Q: The target is the large ribosomal subunit protein mL53 from Fukomys damarensis, possibly only one domain of it, and the binder is a nanobody.

Target sequence: MAAAMARLGLRSIKEVRVQFCPFEKNVESTRTFLQAVSSEKVRSTNLNCTVIVDVRHDGSEPCVDVLFGDGHRLIMRSAHLTAQEMFVAFASHVQARSSAGNGEKSEAGTGR

Starting nanobody, the first baseline: EVQLVESGGGLVQAGGSLRLSCVASGITIRNNLMAWYRQPPGNERDWVATILLRNIKYADSVKGRFTVSRDNAKNTLYLQMNSLEPEDTATYYCWDFNSNIWGQGTLVTVSS

Co-folded model of the target and the binder:
């Protein structure tokens, strides 16, 4: 699961915000996701990506908020997701940005 | 074996200063989400501060008085405590969120 994030990296991402209550039972998928995002290998794919952690003690649900460079956001209510589901959603959104780049368009002699 | 070992606790008069150390072995803490917590006698464990890379956040009750730092070469997390008050009396714990490992704690007693 974390291997998928390492392959795709953080290239299209501006910020990852992770919010959780560390003593609650519902944080294991959030822990796993944060471990992957903050690992040396994944972080090295984009040193400009900011990882922000908001540790709370008010019983609120964990939340992972991914802000992409193009302004889109992926918000995951991680209490309701397994780590695998989170990585799949993340990979899907990253691949969507990569696929958009594969169909590159340019002003080749059109006089734009 | 992953271990976190706190030290530097002791008895200090109100207004005094103390520096706690948390030495990690079996893991490298450079990119890990680390935190200081404290447990006052007879009370629940309270959050003190969190560090991830260069992002440091403090509980309101200690902001301006406590400073967290990390020495990556020594694999050690520090808590510098200034202007200590009797209410700071607690066992102080180092926590590595990535491995979910806690230290054994070091007792700080602040007398009036």
């Amino acid at each position: 699961m974390a291997a998928a994030m390492a392959r795709l990296g953080l290239r299209s991402i501006k910020e990852v915000r992770v919010q959780f209550c560390p003593f609650e039972k519902n944080v294991e998928s959030t822990r796993t996701f944060l471990q992957a995002v903050s690992s040396e290998k994944v972080r090295s794919t984009n040193l400009n990506c900011t990882v922000i952690v908001d540790v709370r003690h008010d019983g609120s649900e964990p939340c992972v908020d991914v802000l992409f460079g193009d302004g889109h956001r992926l918000i995951m209510r991680s209490a309701h997701l397994t780590a695998q589901e989170m990585f799949v959603a993340f990979a899907s959104h990253v691949q969507a940005r990569s696929s958009a780049g594969n169909g590159e368009k340019s002003e080749a002699g059109t006089g734009r | 074996e992953v271990q976190l070992v706190e030290s530097g606790g002791g008895l200090v008069q109100a207004g005094g200063s103390l520096r706690l150390s948390c030495v990690a072995s079996g893991i490298t803490i450079r990119n890990n989400l680390m935190a200081w917590y404290r447990q006052p006698p007879g009370n629940e464990r309270d959050w003190v501060a969190t560090i991830l890379l260069r992002n440091i956040k403090y509980a309101d009750s200690v902001k301006g008085r406590f400073t967290v730092s990390r020495d990556n070469a020594k694999n050690t997390l520090y808590l510098q405590m200034n202007s200590l008050e009797p209410e700071d009396t607690a066992t102080y714990y180092c926590w590595d969120f990535n491995s979910n490992i806690w230290g054994q704690g070091t007792l700080v007693t602040v007398s009036s």

Every structure and every binding outcome discussed here is inferred by computation; none comes from an experiment. Numbers run sequentially along each chain. The first variant is Asn55→Gly, in CDR2. How does it fare?

A: It is predicted to be damaging, so the baseline stays unchanged. The binder's Asn55 uses its side chain to hydrogen-bond the backbone of the target's Val51, on a strand. Glycine has no side chain to make that bond, which probably accounts for at least part of the loss. The model does not settle on a reliable placement for Gly55, so its new contacts are unknown.

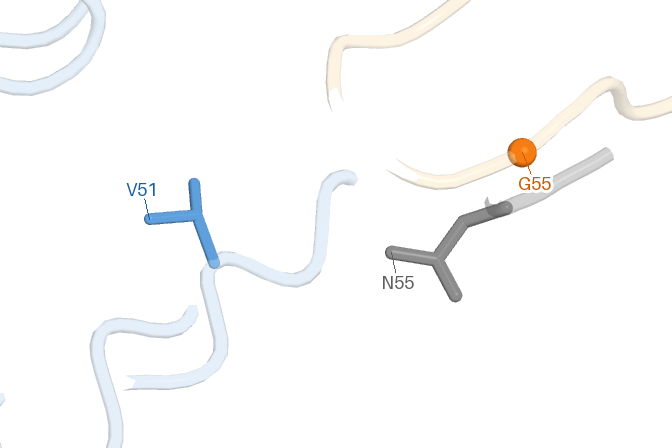
Close-up of Asn55→Gly near the target's Val51, with the old side chain in gray, the new residue in orange and the target in blue. The close-ups each come from a single predicted structure, whose polar contacts are dashed; the discussion ignores those that don't recur across predictions.

Q: Next, two replacements together: Leu33→Ile in CDR1 and Phe97→Tyr in CDR3. What is predicted?

A: The pair is expected to reduce affinity greatly, and neither replacement is kept. In the baseline, Leu33 rests against the target's Phe20, Leu34 and Val53. Phe97 touches Phe20, Arg31 and Leu34, while its backbone hydrogen-bonds Arg31. Tyrosine adds a polar hydroxyl to a ring in a largely nonpolar spot, which may hurt. The two effects cannot be separated, and the new poses are uncertain.

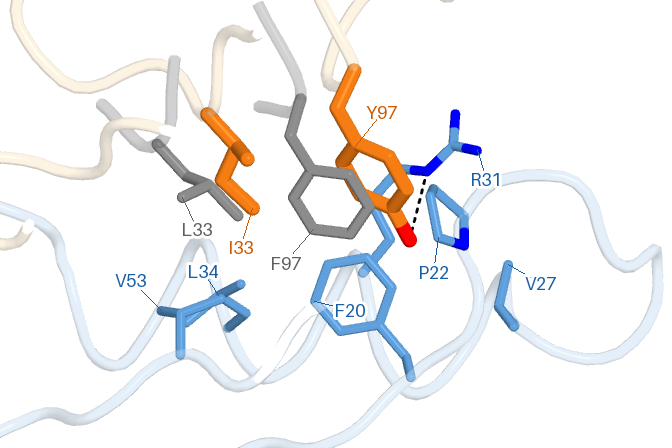
Close-up of Leu33→Ile and Phe97→Tyr, with the target's Phe20, Pro22, Val27, Arg31, Leu34 and Val53.

Q: What about four replacements at once: Asn31→Gln and Leu33→Asp in CDR1, with Ser99→Arg and Asn100→Asp in CDR3?

A: This variant is predicted to be severely damaging, and the baseline remains the starting design. Asn31 hydrogen-bonds the target's Glu40, Leu33 fills the nonpolar patch of Phe20, Leu34 and Val53, and Asn100 touches Arg31; Ser99 has no lasting contact. A charged aspartate at 33 is a plausible culprit, since that patch offers it nothing of opposite charge. Still, the four are tested only as a group, and none has a dependable new pose.

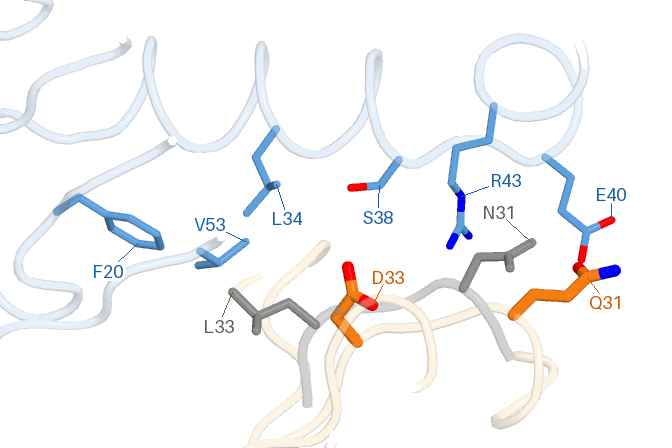
Close-up of Asn31→Gln and Leu33→Asp, with the target's Phe20, Leu34, Ser38, Glu40, Arg43 and Val53.

Q: Now a single replacement in CDR1, Leu33→Gly. Does the baseline accept it?

A: No: it is expected to reduce affinity, and Leu33 stays. This variant isolates position 33. Leucine's side chain covers the target's Phe20, Leu34 and Val53, drawn from strand and helix. Glycine cannot supply that nonpolar surface, which likely explains the drop, though the model gives no trustworthy view of the altered site.

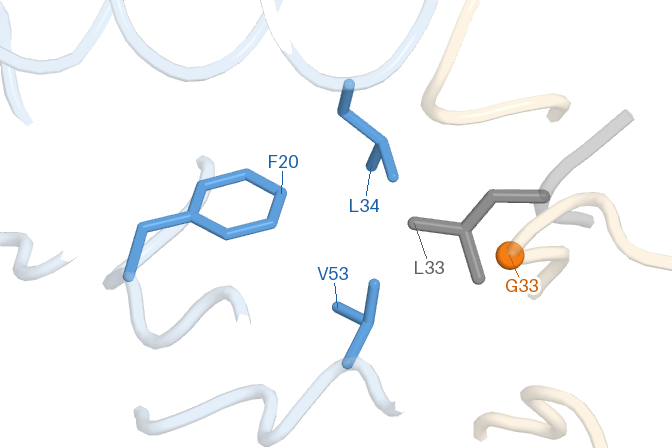
Close-up of Leu33→Gly beside the target's Phe20, Leu34 and Val53.

Q: Consider Arg30→His and Leu33→Ile in CDR1, Lys57→Gly in CDR2 and Phe97→Thr in CDR3, all together. What happens?

A: Binding is predicted to suffer badly, so all four are dropped. Arg30 makes only marginal contact with the target's Glu40, but the others do more. Lys57 hydrogen-bonds the backbone of Val53 through its side chain, Leu33 covers Phe20, Leu34 and Val53, and Phe97 meets Phe20, Arg31 and Leu34. Threonine is smaller and more polar than phenylalanine, so lost nonpolar contact may contribute. No single replacement can be blamed, and the new arrangement is unresolved.

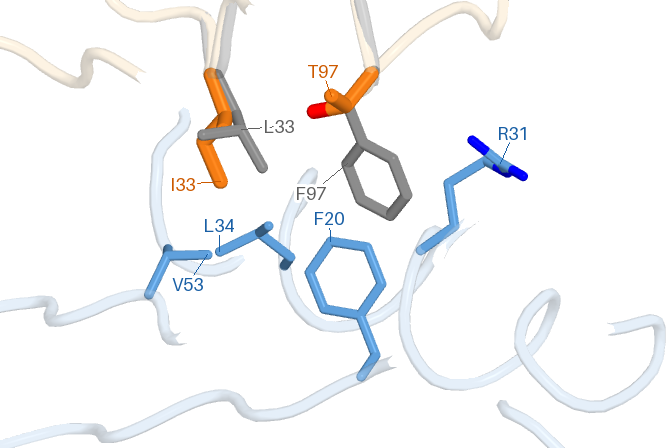
Close-up of Leu33→Ile and Phe97→Thr, laid onto the earlier design's pose, with the target's Phe20, Arg31, Leu34 and Val53.

Q: Back to CDR2 alone: Asn55→Leu. How does a larger, nonpolar side chain do there?

A: It is predicted to be damaging, and Asn55 is retained. The asparagine side chain hydrogen-bonds the backbone of the target's Val51. Leucine's side chain cannot form hydrogen bonds, so losing that polar link is a likely reason. Where Leu55 ends up is not predicted with confidence.

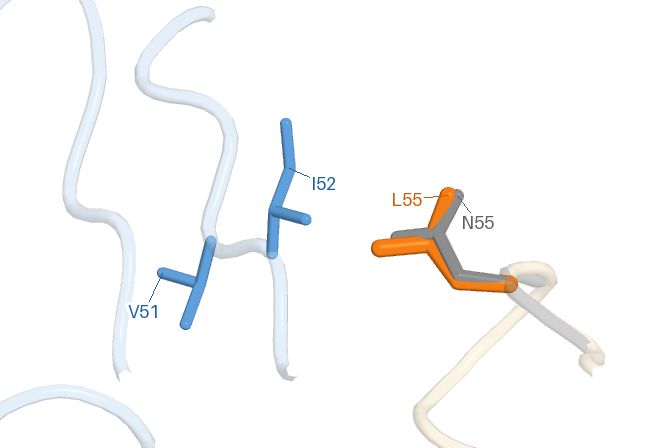
Close-up of Asn55→Leu, laid onto the earlier design's pose, with the target's Val51 and Ile52.

Q: Another group of four: Leu33→Ile in CDR1, then Phe97→His, Ser99→Arg and Asn100→Met in CDR3. What is the verdict?

A: The group is expected to reduce affinity sharply, and the baseline does not move. It disturbs the Leu33 contacts with the target's Phe20, Leu34 and Val53, the Phe97 contacts with Phe20, Arg31 and Leu34, and the Asn100 contact with Arg31. Ser99 has no steady partner to lose. Histidine keeps an aromatic ring but is more polar than phenylalanine, a possible weakness here. The shares of blame stay unknown, as do the new contacts.

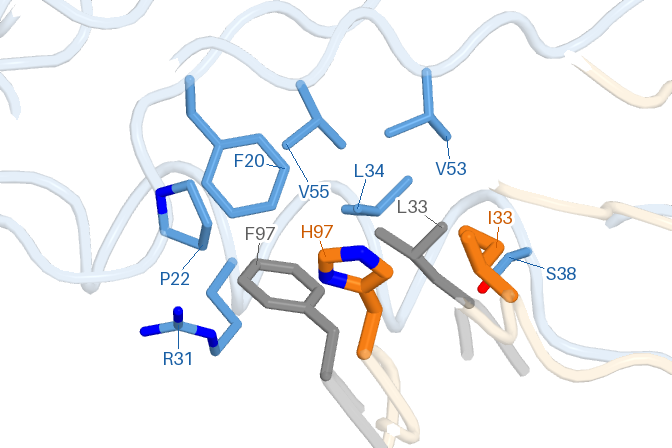
Close-up of Leu33→Ile and Phe97→His, with the target's Phe20, Pro22, Arg31, Leu34, Ser38, Val53 and Val55.

Q: How about Leu33→Lys in CDR1 with Asn98→Ser in CDR3?

A: The combination is predicted to be strongly damaging, and neither replacement is adopted. Leu33 sits against the target's Phe20, Leu34 and Val53, while Asn98 touches Gln35 and hydrogen-bonds it through its own backbone. Lysine puts a positive charge where the baseline has nonpolar contact, which probably suits the patch poorly. The serine's effect cannot be told apart, and no clear new pose emerges.

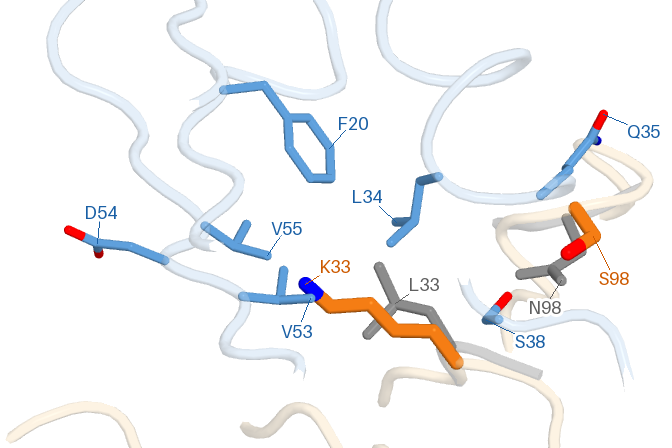
Close-up of Leu33→Lys and Asn98→Ser, laid onto the earlier design's pose, with the target's Phe20, Leu34, Gln35, Ser38, Val53, Asp54 and Val55.

Q: Position 97 in CDR3 is now changed alone: Phe97→Arg. What follows?

A: Affinity is expected to fall heavily, so Phe97 remains. Here the loss does belong to position 97. Phenylalanine lies against the target's Phe20, Leu34 and Arg31, and its backbone hydrogen-bonds Arg31. Arginine replaces a nonpolar ring with a positive charge close to another arginine, which likely works against binding. The model leaves the new side chain's position unsettled.

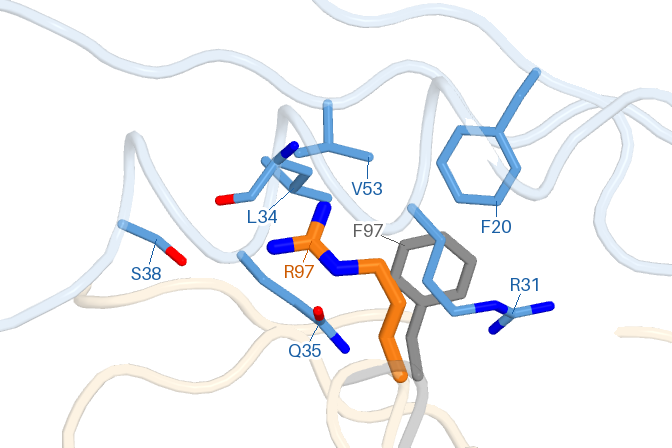
Close-up of Phe97→Arg, laid onto the earlier design's pose, with the target's Phe20, Arg31, Leu34, Gln35, Ser38 and Val53.

Q: And Asn98→Asp, a single replacement in CDR3?

A: It is predicted to be tolerated, with affinity about the same, but it is not carried forward. Both residues touch the target's helical Gln35 and hydrogen-bond it through the binder's backbone. That shared backbone bond may be why the swap matters so little. Elsewhere, the binder's Asn31 gains contact with Glu40, without a clear benefit.

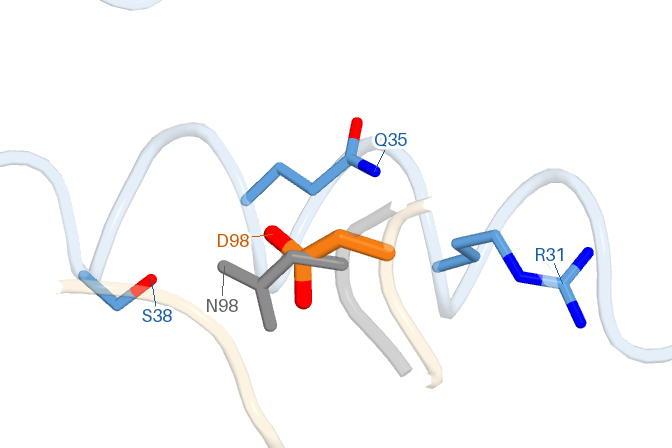
Close-up of Asn98→Asp near the target's Arg31, Gln35 and Ser38.

Q: Next come Leu33→Pro in CDR1 and Asn55→Asp in CDR2. Does this pair work?

A: It is predicted to be highly damaging, and the baseline is still the starting design. Leu33 supplies nonpolar contact to the target's Phe20, Leu34 and Val53, and Asn55's side chain hydrogen-bonds the backbone of Val51. Proline is smaller than leucine and may cover less of that patch, but aspartate's added charge could matter too. The pair does not reveal which dominates, and its contacts are not reliably modelled.

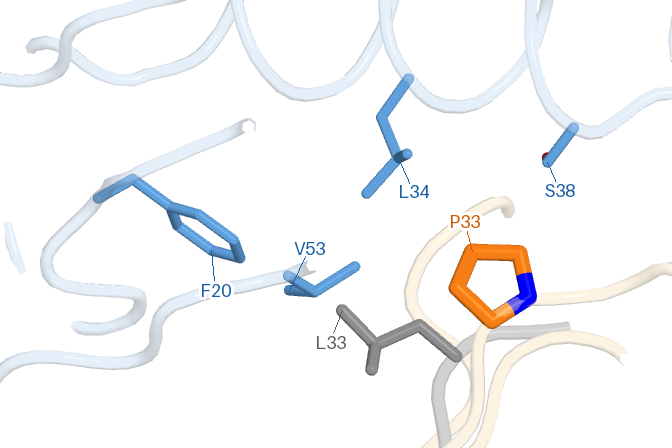
Close-up of Leu33→Pro, with the target's Phe20, Leu34, Ser38 and Val53.

Q: What does Asn100→Glu, on its own in CDR3, do?

A: It is predicted to be advantageous, and Glu100 becomes part of the new baseline. Asn100 only touches the target's Arg31; Glu100 keeps that contact and adds a salt bridge. The opposite charges offer a likely reason for the gain, even though Glu100 also lies near the like-charged Glu28. In addition, the backbone of the binder's Asn31 now hydrogen-bonds Ser38.

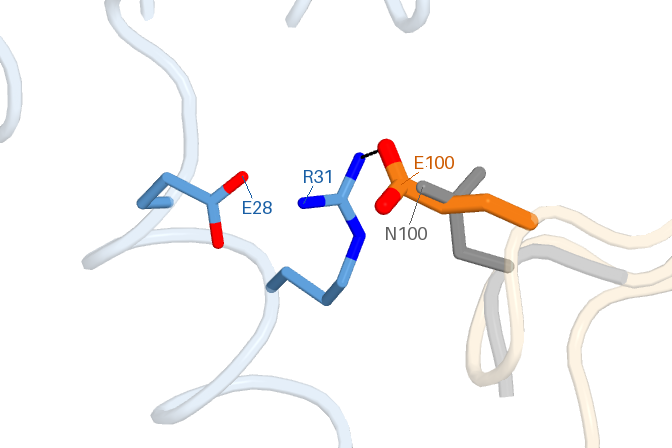
Close-up of Asn100→Glu beside the target's Glu28 and Arg31.

Q: On that baseline, four replacements arrive together: Thr28→Asn and Asn31→Tyr in CDR1, Lys57→Ser in CDR2 and Asn98→Phe in CDR3. What is the result?

A: The set is expected to enhance affinity, and all four are carried forward. Tyr31 rests against the target's Glu40, replacing Asn31's hydrogen bonds to Glu40 and Ser38. Phe98 touches Leu34 as well as Gln35, and the binder's Leu52 also gains contact with Leu34.

There are costs: Lys57 gives up a salt bridge with the target's Asp54, Arg30 loses one with Glu40, Asn55 loses its bond to the backbone of Val51, and Phe97 no longer touches Leu34. Position 28 has no steady contact before or after. Added nonpolar contact around Leu34 may outweigh the lost polar links, but no one replacement earns the credit.

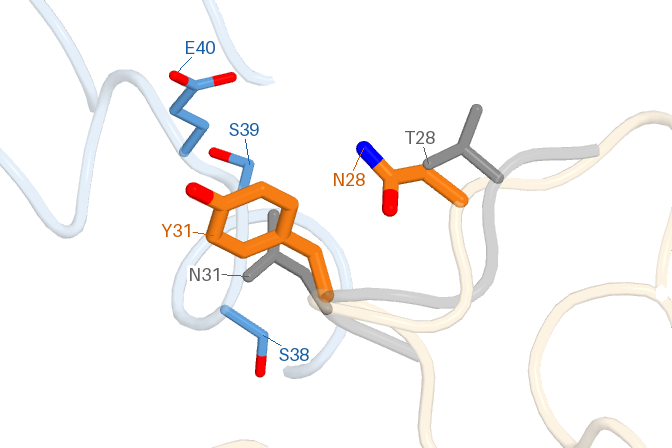
Close-up of Thr28→Asn and Asn31→Tyr, with the target's Ser38, Ser39 and Glu40.

Q: With those five replacements in the baseline, what does Leu53→Met in CDR2 change?

A: Very little: it is predicted to be tolerated, with no clear shift in affinity, and Leu53 is kept. Leucine rests against the target's Arg43, while methionine has a weaker hold on it. The neighboring Leu52 also loses its contact with Leu34. Both side chains at 53 are nonpolar and similar in size, which may explain the small effect.

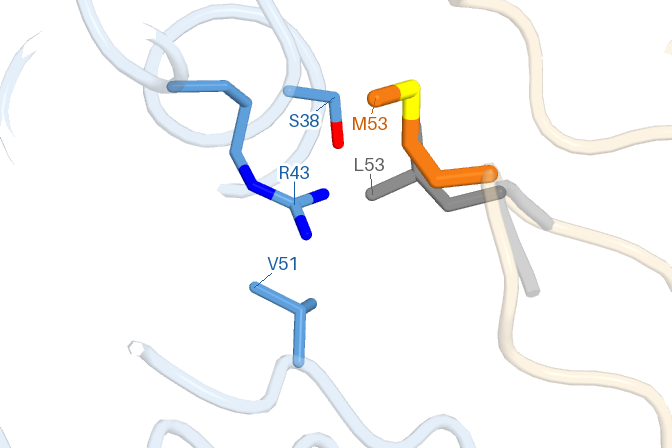
Close-up of Leu53→Met, with the target's Ser38, Arg43 and Val51.

Q: And its neighbor in CDR2, Leu52→Glu?

A: This one is predicted to be damaging, and Leu52 stays. Leucine contacts the target's Leu34 and Ser38, whereas Glu52 forms a salt bridge with Arg43. Phe97 picks up Val55 and Phe98 picks up Ser38, yet Leu33 loses Phe20 and Phe97 loses Arg31. The new charge pairing apparently does not repay the lost nonpolar contact.

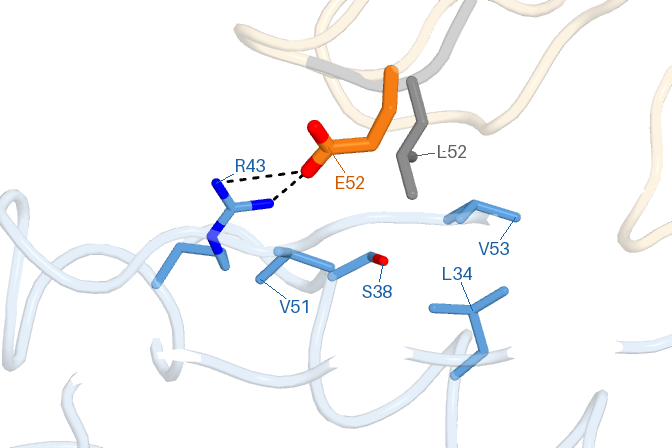
Close-up of Leu52→Glu, with the target's Leu34, Ser38, Arg43, Val51 and Val53.

Q: Asn55→Leu returns, now tested on the updated baseline. Does the new setting alter its effect?

A: It is again predicted to be damaging, this time by a large margin, so Asn55 remains. In this baseline asparagine has only slight contact with the target's Val51, Ile52 and Val53. Leu55 gains firmer contact with Val51, but Leu52 loses its hold on Leu34. Leucine's inability to hydrogen-bond through its side chain may again count against it, though the listed contacts do not fully explain so large a drop.

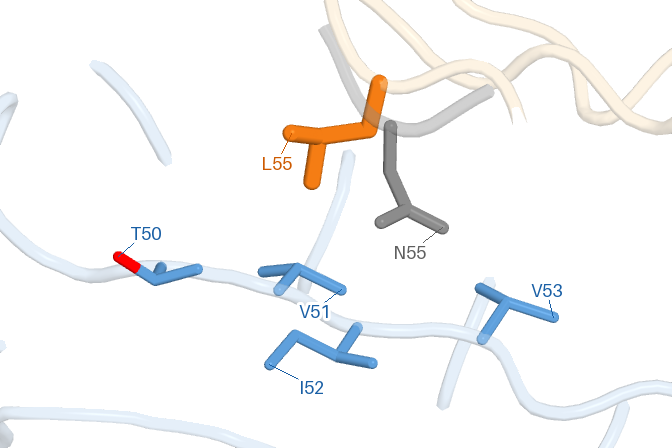
Close-up of Asn55→Leu on the updated baseline, with the target's Thr50, Val51, Ile52 and Val53.

Q: What if the CDR2 replacement is Leu52→Thr instead?

A: Affinity is expected to drop markedly, and the baseline keeps Leu52. Threonine touches the target's Val53 but gives up Leu34 and Ser38. Phe98 gains contact with Ser38, while Leu53 loses Arg43. Threonine is smaller and more polar than leucine, so poorer nonpolar coverage is a reasonable explanation.

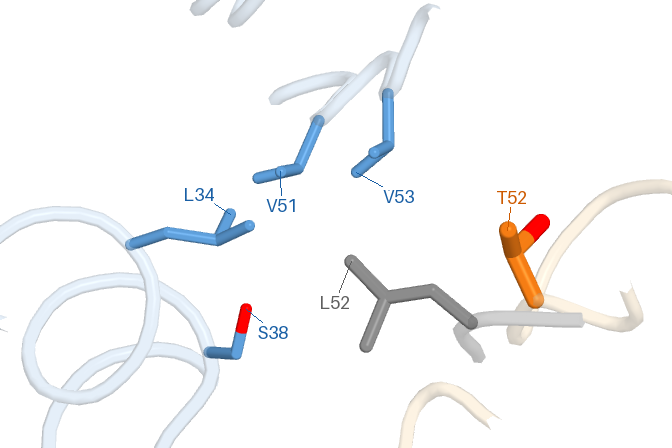
Close-up of Leu52→Thr, with the target's Leu34, Ser38, Val51 and Val53.

Q: Turning to CDR1, how does Asn32→His perform?

A: It is predicted to be advantageous, and His32 joins the baseline. The contacts say little about why: Asn32 has no steady partner on the target, and His32 only grazes the helical Gln35. The improvement is therefore left unexplained.

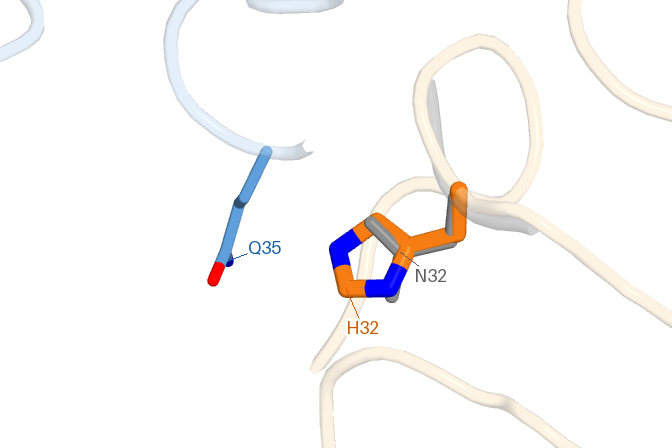
Close-up of Asn32→His near the target's Gln35.

Q: On top of that, Met34→Leu in CDR1 is paired with Asn55→Ser in CDR2. What is predicted?

A: The pair is expected to enhance affinity, and both replacements enter the baseline. Ser55 preserves the side-chain hydrogen bond to the backbone of the target's Val53 that Asn55 makes here, and adds contact with Ile52. A small polar side chain that keeps this bond may help. Residue 34 touches nothing on the target before or after, and the pair does not show how the gain is shared.

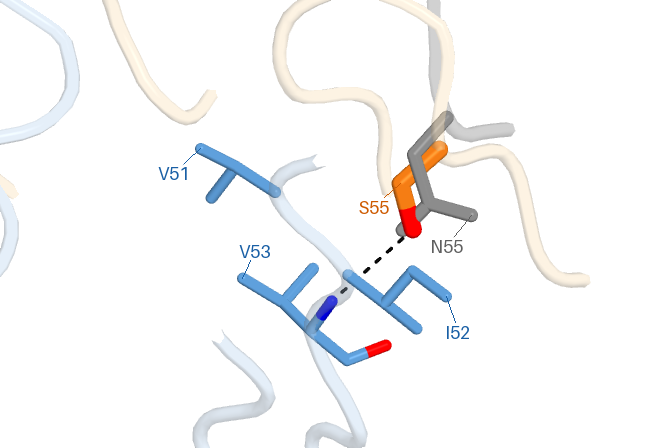
Close-up of Asn55→Ser, with the target's Val51, Ile52 and Val53.

Q: Which design is the overall best, and what does this target want from a binder?

A: The last baseline is the best, and it is predicted to be far better than the starting design. It carries Thr28→Asn, Asn31→Tyr, Asn32→His, Met34→Leu, Asn55→Ser, Lys57→Ser, Asn98→Phe and Asn100→Glu.

Final nanobody: EVQLVESGGGLVQAGGSLRLSCVASGINIRYHLLAWYRQPPGNERDWVATILLRSISYADSVKGRFTVSRDNAKNTLYLQMNSLEPEDTATYYCWDFFSEIWGQGTLVTVSS

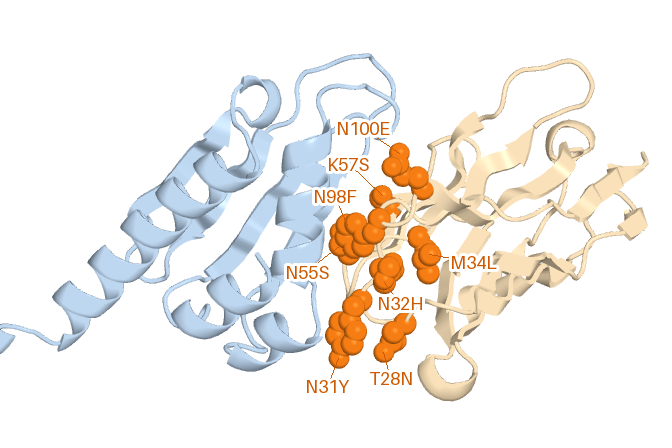
The whole final complex, with the target in pale blue, the binder in pale orange and the side chains that differ from the start as orange spheres.

The predictions favor a nonpolar core facing the target's Phe20, Leu34 and Val53. Leu33 and Phe97 are its anchors: glycine at 33 and arginine at 97 are damaging alone, and every group that alters either position also loses. Leu52 belongs to the same surface, where neither glutamate nor threonine substitutes well. Position 53 is more forgiving, accepting methionine in place of leucine.

Around that core, polarity and charge need matching. Position 100 favors glutamate, which pairs with the target's Arg31. Position 55 favors a small side chain that can hydrogen-bond the strand's backbone; glycine and leucine both fail there, while serine appears only in a winning pair. Tyr31 and Phe98 also look promising, but their support comes from a group of four. His32 helps for reasons the contacts do not reveal.

Tyr37, Trp47, Trp95 and Trp102 contact the target's Pro22, Phe23 and His57 in the final model, but they are never varied, so their importance is untested. The predictions favor keeping the nonpolar anchors, adding charge only opposite a suitable partner, and avoiding polar or shrunken side chains in the core.